# Reading a minibinder's interface with HPr

A histidine sits in a loop just ahead of a helix, at one edge of the site considered here. It belongs to the target, the phosphocarrier protein HPr from Eubacteriales. The binder is a helical minibinder of 93 residues. Its structures and binding outcomes all come from computation, and none has been measured.

Target sequence: MVSKKVTLTNKTGLHARPASNLVAFVKKYQSTVTIINGEKKANAASIINVLTLGAKQGTELEIVADGADEAVAVEEIAKYIADLKE

Starting binder sequence: SMQRRALRRFLRENPVETPVEAGLVYFVYVFTTGTEREKRRVLSVLREQARRGPAHQRVLDALLSSGSTAEFVGKIADDPAALRAVLEVMRAA

Structure prediction before any mutation:
């Protein structure tokens, strides 16, 4: 189990299109991935969970990966989030 | 209709696993990025359908009581009938 913090810098945060694209991206990893926004936690493979986070521009998230590929997953998912453009 | 064509395009660009998820994601899209006309159309359909069903009424109540789409989604996330009602609204709009 590994974690990394990342800040959302894109205008829309994790709403609708960015959220659904992140969920699709995460599914290629074997690890269970959790996104934490303060006290709220979301399974990153669940679009409904991700949408409940309310994560907007400037929000600091903690990405937790637990599984065989956790080290690669946490780094690549954090980078994907940091690089969001929409 | 223009709304249905936009929904189909949105879903090609935003992969989801179920029709219920698709309806919810598009609902969120409309209320975060949509035009005032699109928002009014969806709300009009929801109000009409709420007169006929308690699940649609719960969706309407959740929408009117929420300050953000994340708050709205959180209120209905564990309510399968409400999630289906959202899909029905988006199909009718």
């Amino acid at each position: 189990m590994v974690s990394k913090k990342v800040t959302l810098t894109n205008k829309t945060g994790l709403h609708a299109r960015p959220a659904s694209n992140l969920v699709a991206f995460v599914k290629k990893y074997q690890s269970t991935v959790t996104i934490i926004n303060g006290e709220k936690k979301a399974n990153a493979a669940s679009i409904i969970n991700v949408l409940t986070l309310g994560a907007k521009q400037g929000t600091e998230l903690e990405i937790v990966a637990d599984g065989a590929d956790e080290a690669v997953a946490v780094e690549e998912i954090a980078k994907y989030i940091a690089d969001l453009k929409e | 209709s223009m709304q249905r064509r936009a929904l189909r395009r949105f879903l090609r660009e935003n992969p989801v696993e179920t029709p219920v998820e698709a309806g919810l994601v598009y609902f969120v899209y409309v209320f975060t990025t949509g035009t005032e006309r699109e928002k009014r159309r969806v709300l009009s359909v929801l109000r009409e359908q709420a007169r006929r069903g308690p699940a649609h009424q719960r969706v309407l109540d959740a929408l009117l009581s929420s300050g953000s789409t994340a708050e709205f989604v959180g209120k209905i996330a564990d309510d399968p009938a409400a999630l289906r009602a959202v899909l029905e609204v988006m199909r009718a709009a």

Beyond that histidine, H15, the target presents a helical stretch from A16 to K27 and a largely nonpolar patch formed by I47, I48, L51 and T52. Each trial edits the reference, meaning the best design so far, and is compared with it. Edits carry forward only when a variant becomes the new reference.

## The binder's loop and helix 5

Trial 1 makes the edit E17->F in a binder loop, where the glutamate forms a salt bridge with target K27. Predicted binding is far stronger, and this variant becomes the reference. F17 lies against target S20, V23, A24 and I47. The pose also shifts, bringing binder F10, V16 and V25 against target S20, A24 and A16, respectively. The ring probably covers a mostly nonpolar surface between two helices, which would be worth more than an exposed charge pair.

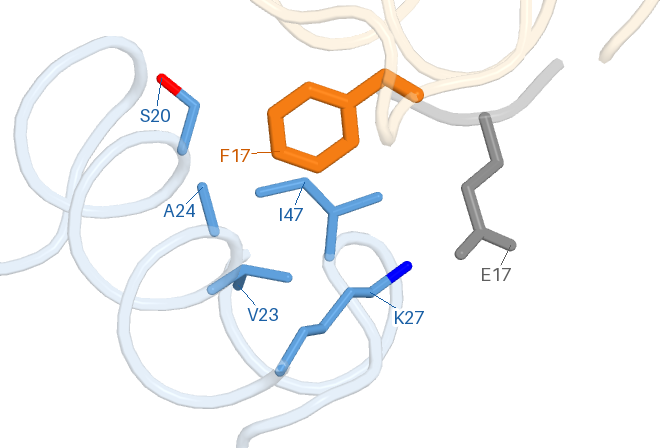
E17->F, with the old side chain in gray, the new one in orange, and target S20, V23, A24, K27 and I47 in blue. Throughout, dashed lines are the polar contacts of just the one model drawn; some don't hold up in repeat predictions, and the text doesn't count them.

Trial 2 tries G74->E in helix 5, where the glycine only grazes target T52. The edit is predicted to be harmless but brings no advantage, so it is not kept. E74 forms a salt bridge with target K40, and binder L24 gains contact with target I48. The charge pair may only just repay the cost of displacing water.

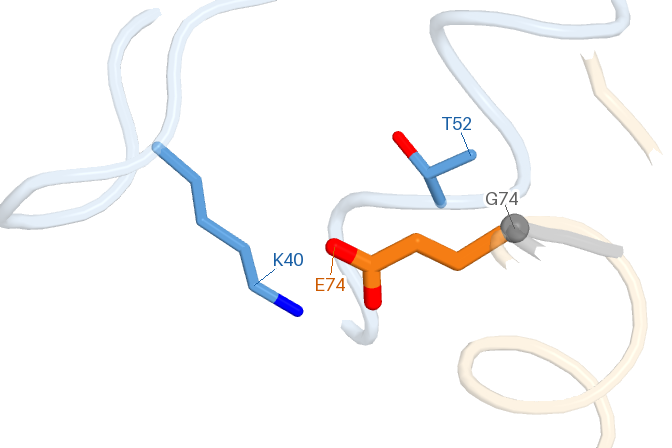
G74->E, shown with target K40 and T52.

Trial 3 combines Y29->A in helix 2 with A70->I in helix 5. The tyrosine rests on target A16 and R17, and the alanine on target T52. Predicted binding is weaker, and the reference stands. A29 scarcely reaches A16, while I70 meets target T52 and G54. Lost packing at position 29 or crowding at position 70 could be responsible, but the pair does not separate them.

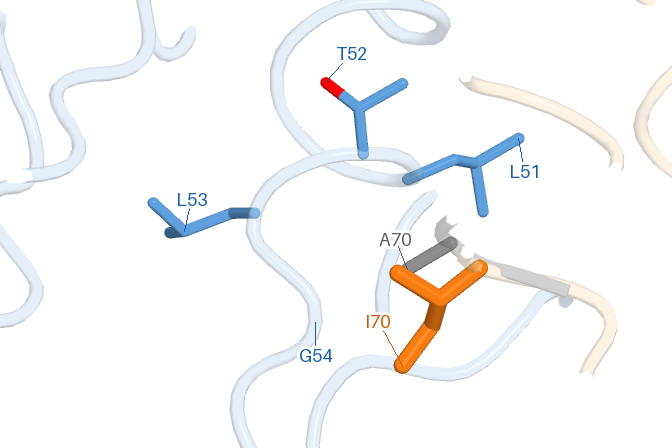
A70->I beside target L51, T52, L53 and G54.

## Helices 4 and 6

In trial 4, L83->S replaces a helix 6 leucine that sits against target I48. The edit is predicted to be very harmful and is dropped. The variant cannot be placed reliably on the target, so there are no new contacts to read. A small polar side chain may leave a gap in the hydrophobic packing, at the interface or within the binder.

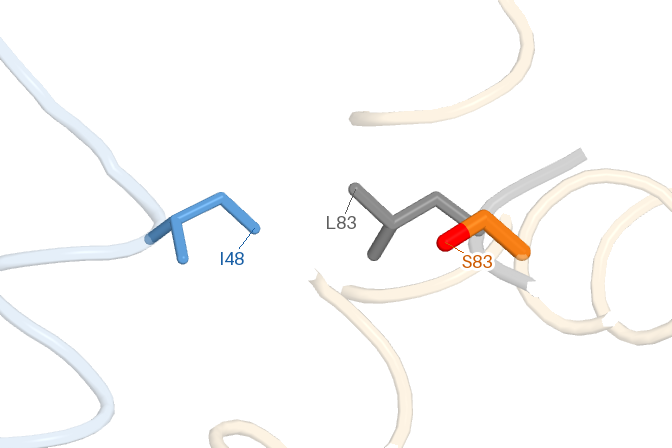
L83->S, shown with target I48.

Trial 5 pairs H56->F in helix 4 with A81->S in helix 6. Neither original residue keeps a consistent contact with the target. Predicted binding is essentially unchanged, and neither edit is retained. The replacements do not engage HPr either, which probably explains the indifference.

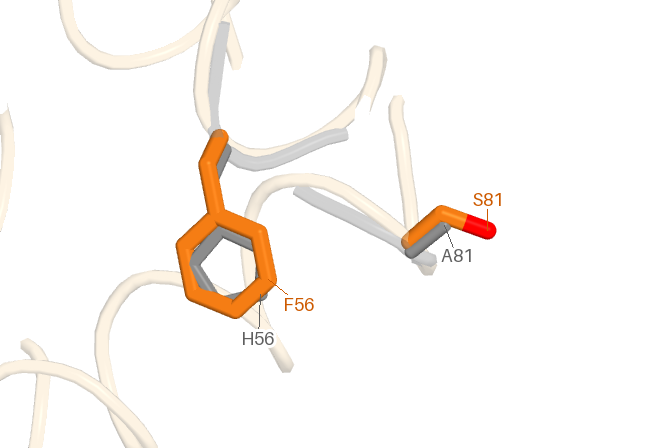
H56->F and A81->S, with no target residue near enough to draw.

Trial 6 returns to the leucine against target I48, with L83->I. This edit is predicted to be harmless, and the reference keeps its leucine. I83 only brushes I48, and binder F17 loses contact with target I47. Set beside the serine result, this suggests that hydrophobic character at position 83 matters more than close contact with I48, perhaps because it supports the binder's own fold.

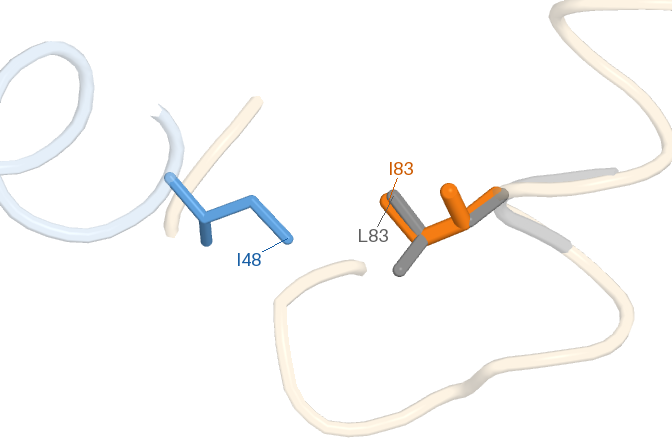
L83->I, shown with target I48.

## Along the target helix from A16 to K27

Trial 7 joins F10->Y in helix 1 with A70->G. The phenylalanine leans on target S20, and the alanine on target T52. Together the edits are predicted to be harmful, and both are discarded. Y10 makes a hydrogen bond to S20, while G70 only skims target L51 and T52. Glycine removes a methyl group and tends to loosen helices, though the new hydroxyl could also carry a cost. An added hydrogen bond does not guarantee a better design.

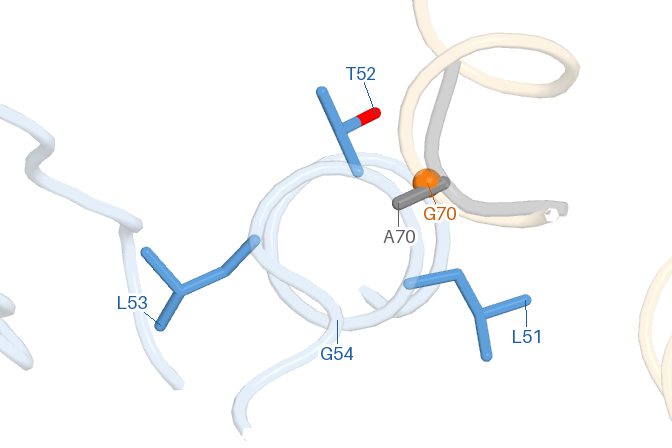
A70->G beside target L51, T52, L53 and G54.

Trial 8 introduces V16->K in the binder loop, where valine touches target A24 and K27. Predicted binding weakens, so valine stays. K16 still lies along K27 but no longer meets A24. The likely costs are the loss of a compact nonpolar contact and the approach of two positive charges.

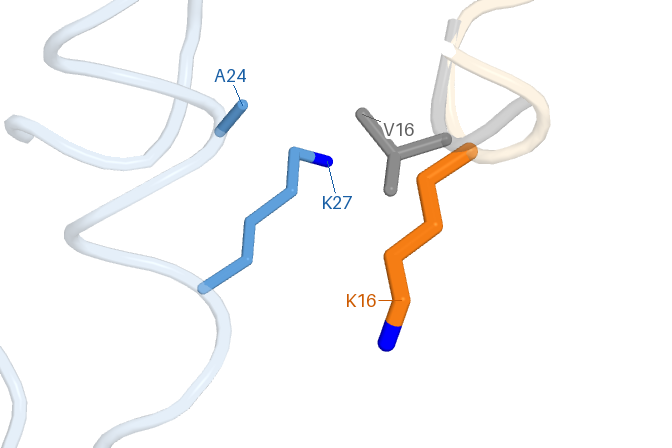
V16->K, shown with target A24 and K27.

Trial 9 combines Y29->D with G74->A. The tyrosine lies over target A16 and R17, while the glycine hardly reaches target T52. Predicted binding is stronger, and both edits enter the reference. D29 keeps the contacts with A16 and R17 and adds a salt bridge to the arginine. A74 settles against T52, and binder L24 and V73 gain contact with target I48. Charge complementarity and a helix-favoring methyl group are both plausible contributors, but neither edit is tested alone.

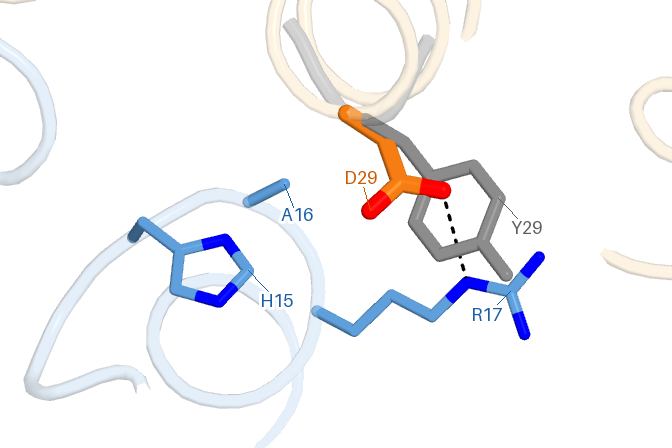
Y29->D beside target H15, A16 and R17.

## The patch around target I47 and I48

Trial 10 makes the edit L24->I in helix 2, where leucine spans target I48 and L51. Predicted binding stays about level, and the reference is unchanged. I24 holds I48 but gives up L51, and binder T32 gains a hydrogen bond to target H15. The contact with L51 from this position appears dispensable.

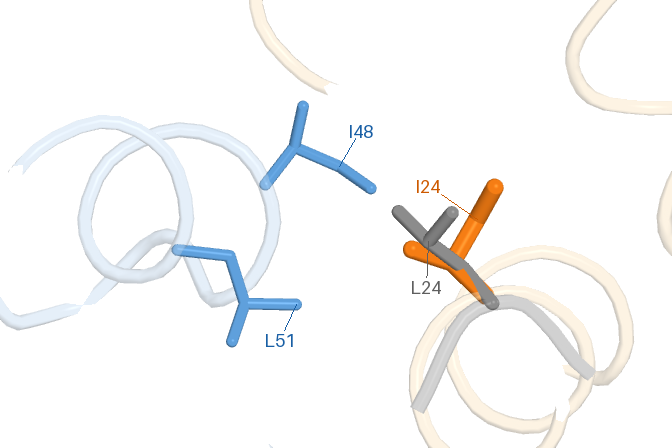
L24->I, shown with target I48 and L51.

Trial 11 tests L83->D, again replacing the helix 6 leucine that meets target I48. Predicted binding is far weaker, and the edit is set aside. D83 makes only glancing contact with I48. Isoleucine makes similarly little contact without a penalty, so the likelier problem is polarity: a carboxylate is costly to place in nonpolar surroundings.

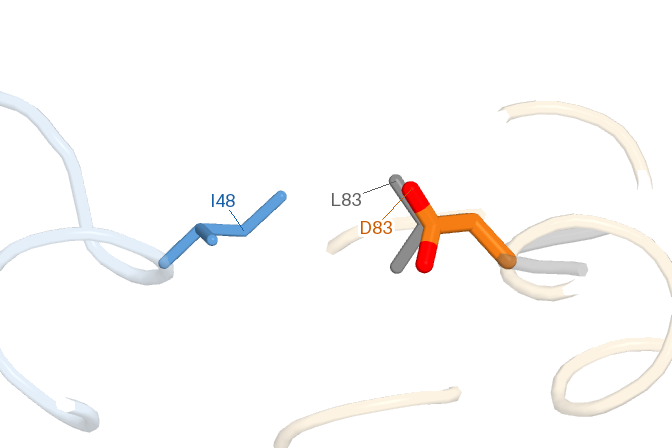
L83->D, shown with target I48.

Trial 12 applies L83->M to the same neighbor of target I48. The edit is predicted to be harmless, though it is not adopted. M83 maintains the contact with I48, while binder L24 and V73 lose theirs and V73 also leaves target T52. Leucine, isoleucine and methionine all serve here, whereas serine and aspartate do not, which points to a need for hydrophobic bulk with some freedom of shape.

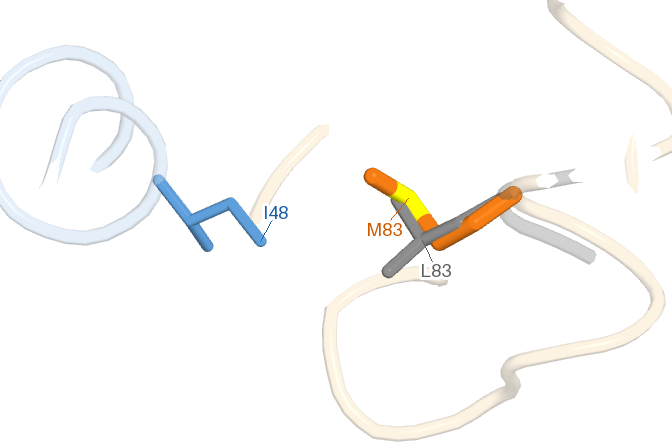
L83->M, shown with target I48.

In trial 13, L24->T replaces the leucine lying across target I48 and L51. Predicted binding is much the same, and leucine remains in the reference. T24 still meets I48, although binder L83 no longer does. Position 24 seems forgiving, perhaps because even threonine offers enough nonpolar surface to reach I48.

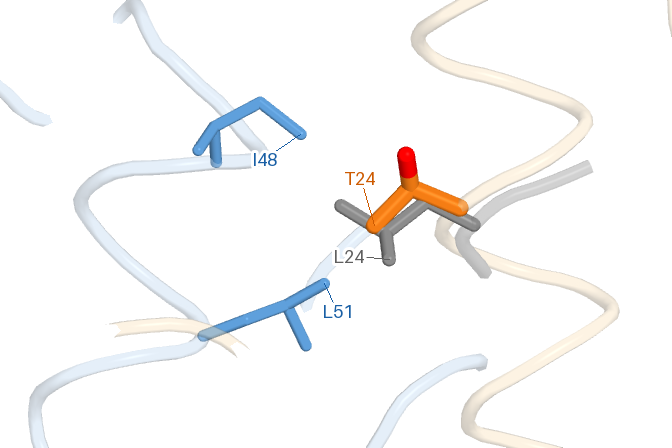
L24->T, shown with target I48 and L51.

Trial 14 pairs F17->Q with T33->H in helix 2. The phenylalanine covers target S20, V23, A24 and I47, and the threonine grazes target H15. The combination is predicted to be very harmful and is rejected. Q17 retains only a faint touch on S20, while H33 reaches target T12. Binder L7 and F10 gain contacts with target R17 and N21, respectively, and binder V25 loses S20. Removal of the ring is a plausible cause, given trial 1, but a contribution from H33 cannot be excluded.

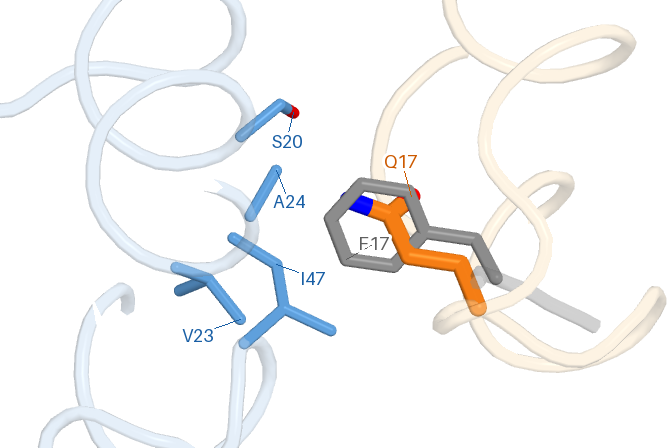
F17->Q beside target S20, V23, A24 and I47.

Trial 15 couples F17->L with A74->L, replacing that same ring and the alanine against target T52. Predicted binding is weaker, and neither edit carries forward. Of the ring's partners, L17 keeps only target I47, while L74 still meets T52. Binder F10 gains target R17, and binder V73 loses target I48. Leucine may be too small to bridge the two target helices from position 17, although extra bulk at position 74 could also matter.

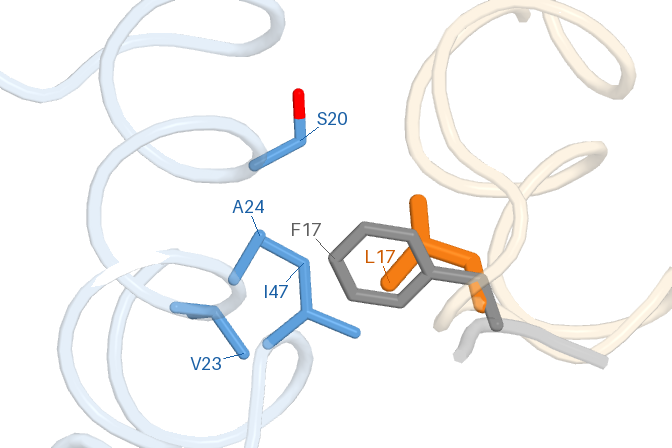
F17->L beside target S20, V23, A24 and I47.

## Helix 2 beside target H15

Trial 16 makes the edit T32->E, where threonine rests against target H15. It is predicted to be helpful, and the variant becomes the reference. E32 stays against H15 and adds a hydrogen bond to the backbone of target A16. Backbone NH groups at the start of a helix lack their usual partners, and A16 occupies such a position, so the carboxylate probably caps the target helix.

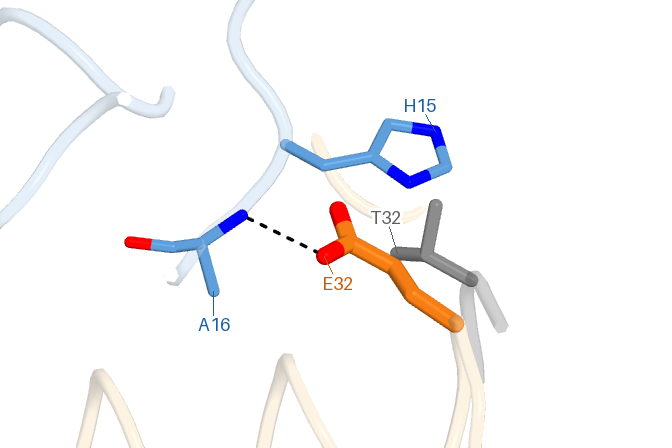
T32->E, shown with target H15 and A16.

Trial 17 tries E32->L, replacing the glutamate that touches target H15 and bonds to the A16 backbone. Predicted binding is weaker, so glutamate stays. L32 still contacts H15, but its side chain cannot form the hydrogen bond. Binder D29 trades packing against target R17 for A16, while binder V28 loses A16 and binder L24 loses target I48. Covering the histidine appears to be no substitute for the polar contact.

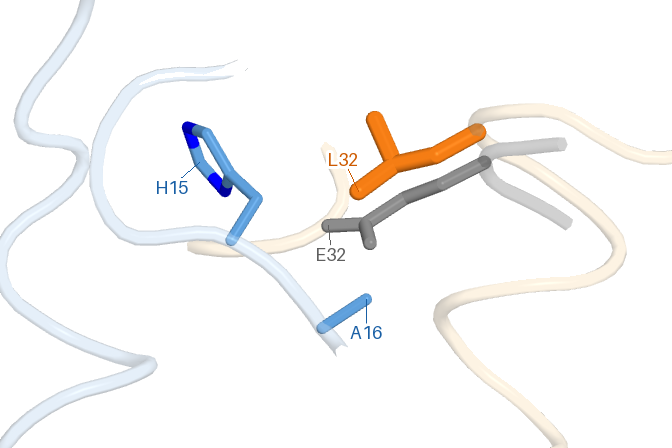
E32->L, shown with target H15 and A16.

Trial 18 combines Y26->W with E32->Y. The original tyrosine lightly brushes target R17, and the glutamate engages target H15 and the A16 backbone. The pair is predicted to be harmful, and the reference holds. W26 lies against R17 and Y32 against target T12 and H15, but the backbone hydrogen bond is gone. Binder D29 gains A16, while binder L24 and A74 lose target I48 and T52, respectively. Loss of the helix cap would fit trial 17, though the tryptophan may share the blame.

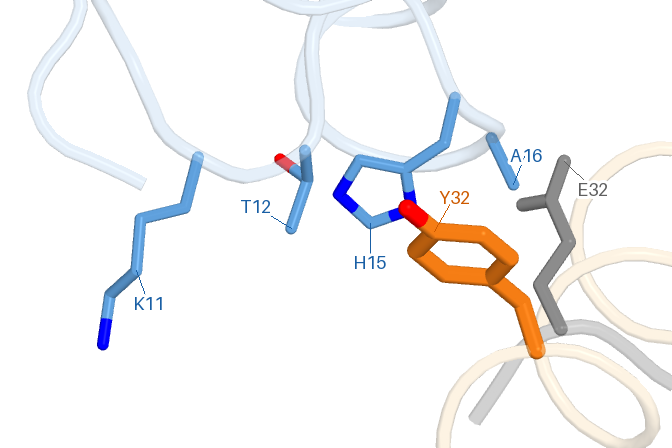
E32->Y beside target K11, T12, H15 and A16.

## The interface as a whole

The best design overall is the variant from trial 16, which carries E17->F, Y29->D, T32->E and G74->A. Its predicted binding is far stronger than that of the start, and its interface is modelled with confidence.

Final binder sequence: SMQRRALRRFLRENPVFTPVEAGLVYFVDVFETGTEREKRRVLSVLREQARRGPAHQRVLDALLSSGSTAEFVAKIADDPAALRAVLEVMRAA

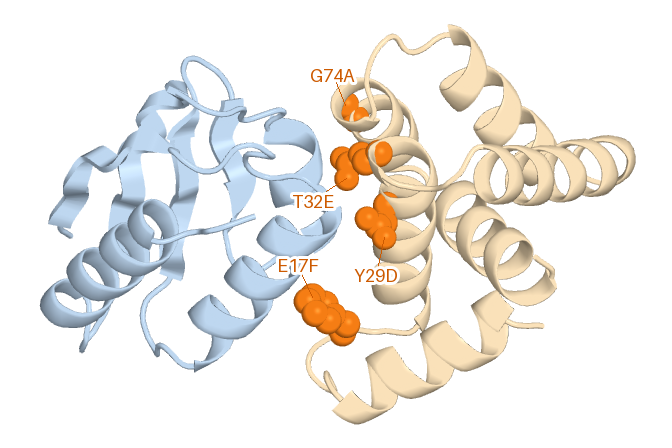
The whole final complex, with the target in pale blue, the binder in pale orange and the side chains that differ from the start as orange spheres.

The predictions favor a binder that covers HPr's nonpolar surface and brings acidic side chains to its histidine edge. In the binder loop, they favor phenylalanine at position 17, spanning target S20, V23, A24 and I47, and valine at position 16 against target A24 and K27. On helix 2, glutamate at position 32 reaches the target A16 backbone, and aspartate at position 29 faces target R17, although its benefit is seen only together with binder A74.

Binder E21, L24, V25, V28 and V73 fill out the packing, with position 24 also accepting isoleucine or threonine. Alanines at binder positions 70 and 74 fit against target T52, and position 83 calls for a sizeable hydrophobic side chain near target I48.

The predictions argue against serine or aspartate at binder position 83, lysine at 16, and giving up the backbone hydrogen bond at 32. Less directly, since the evidence comes from paired edits, they also discourage exchanging the ring at 17 for a smaller side chain and making position 70 either larger or smaller than alanine.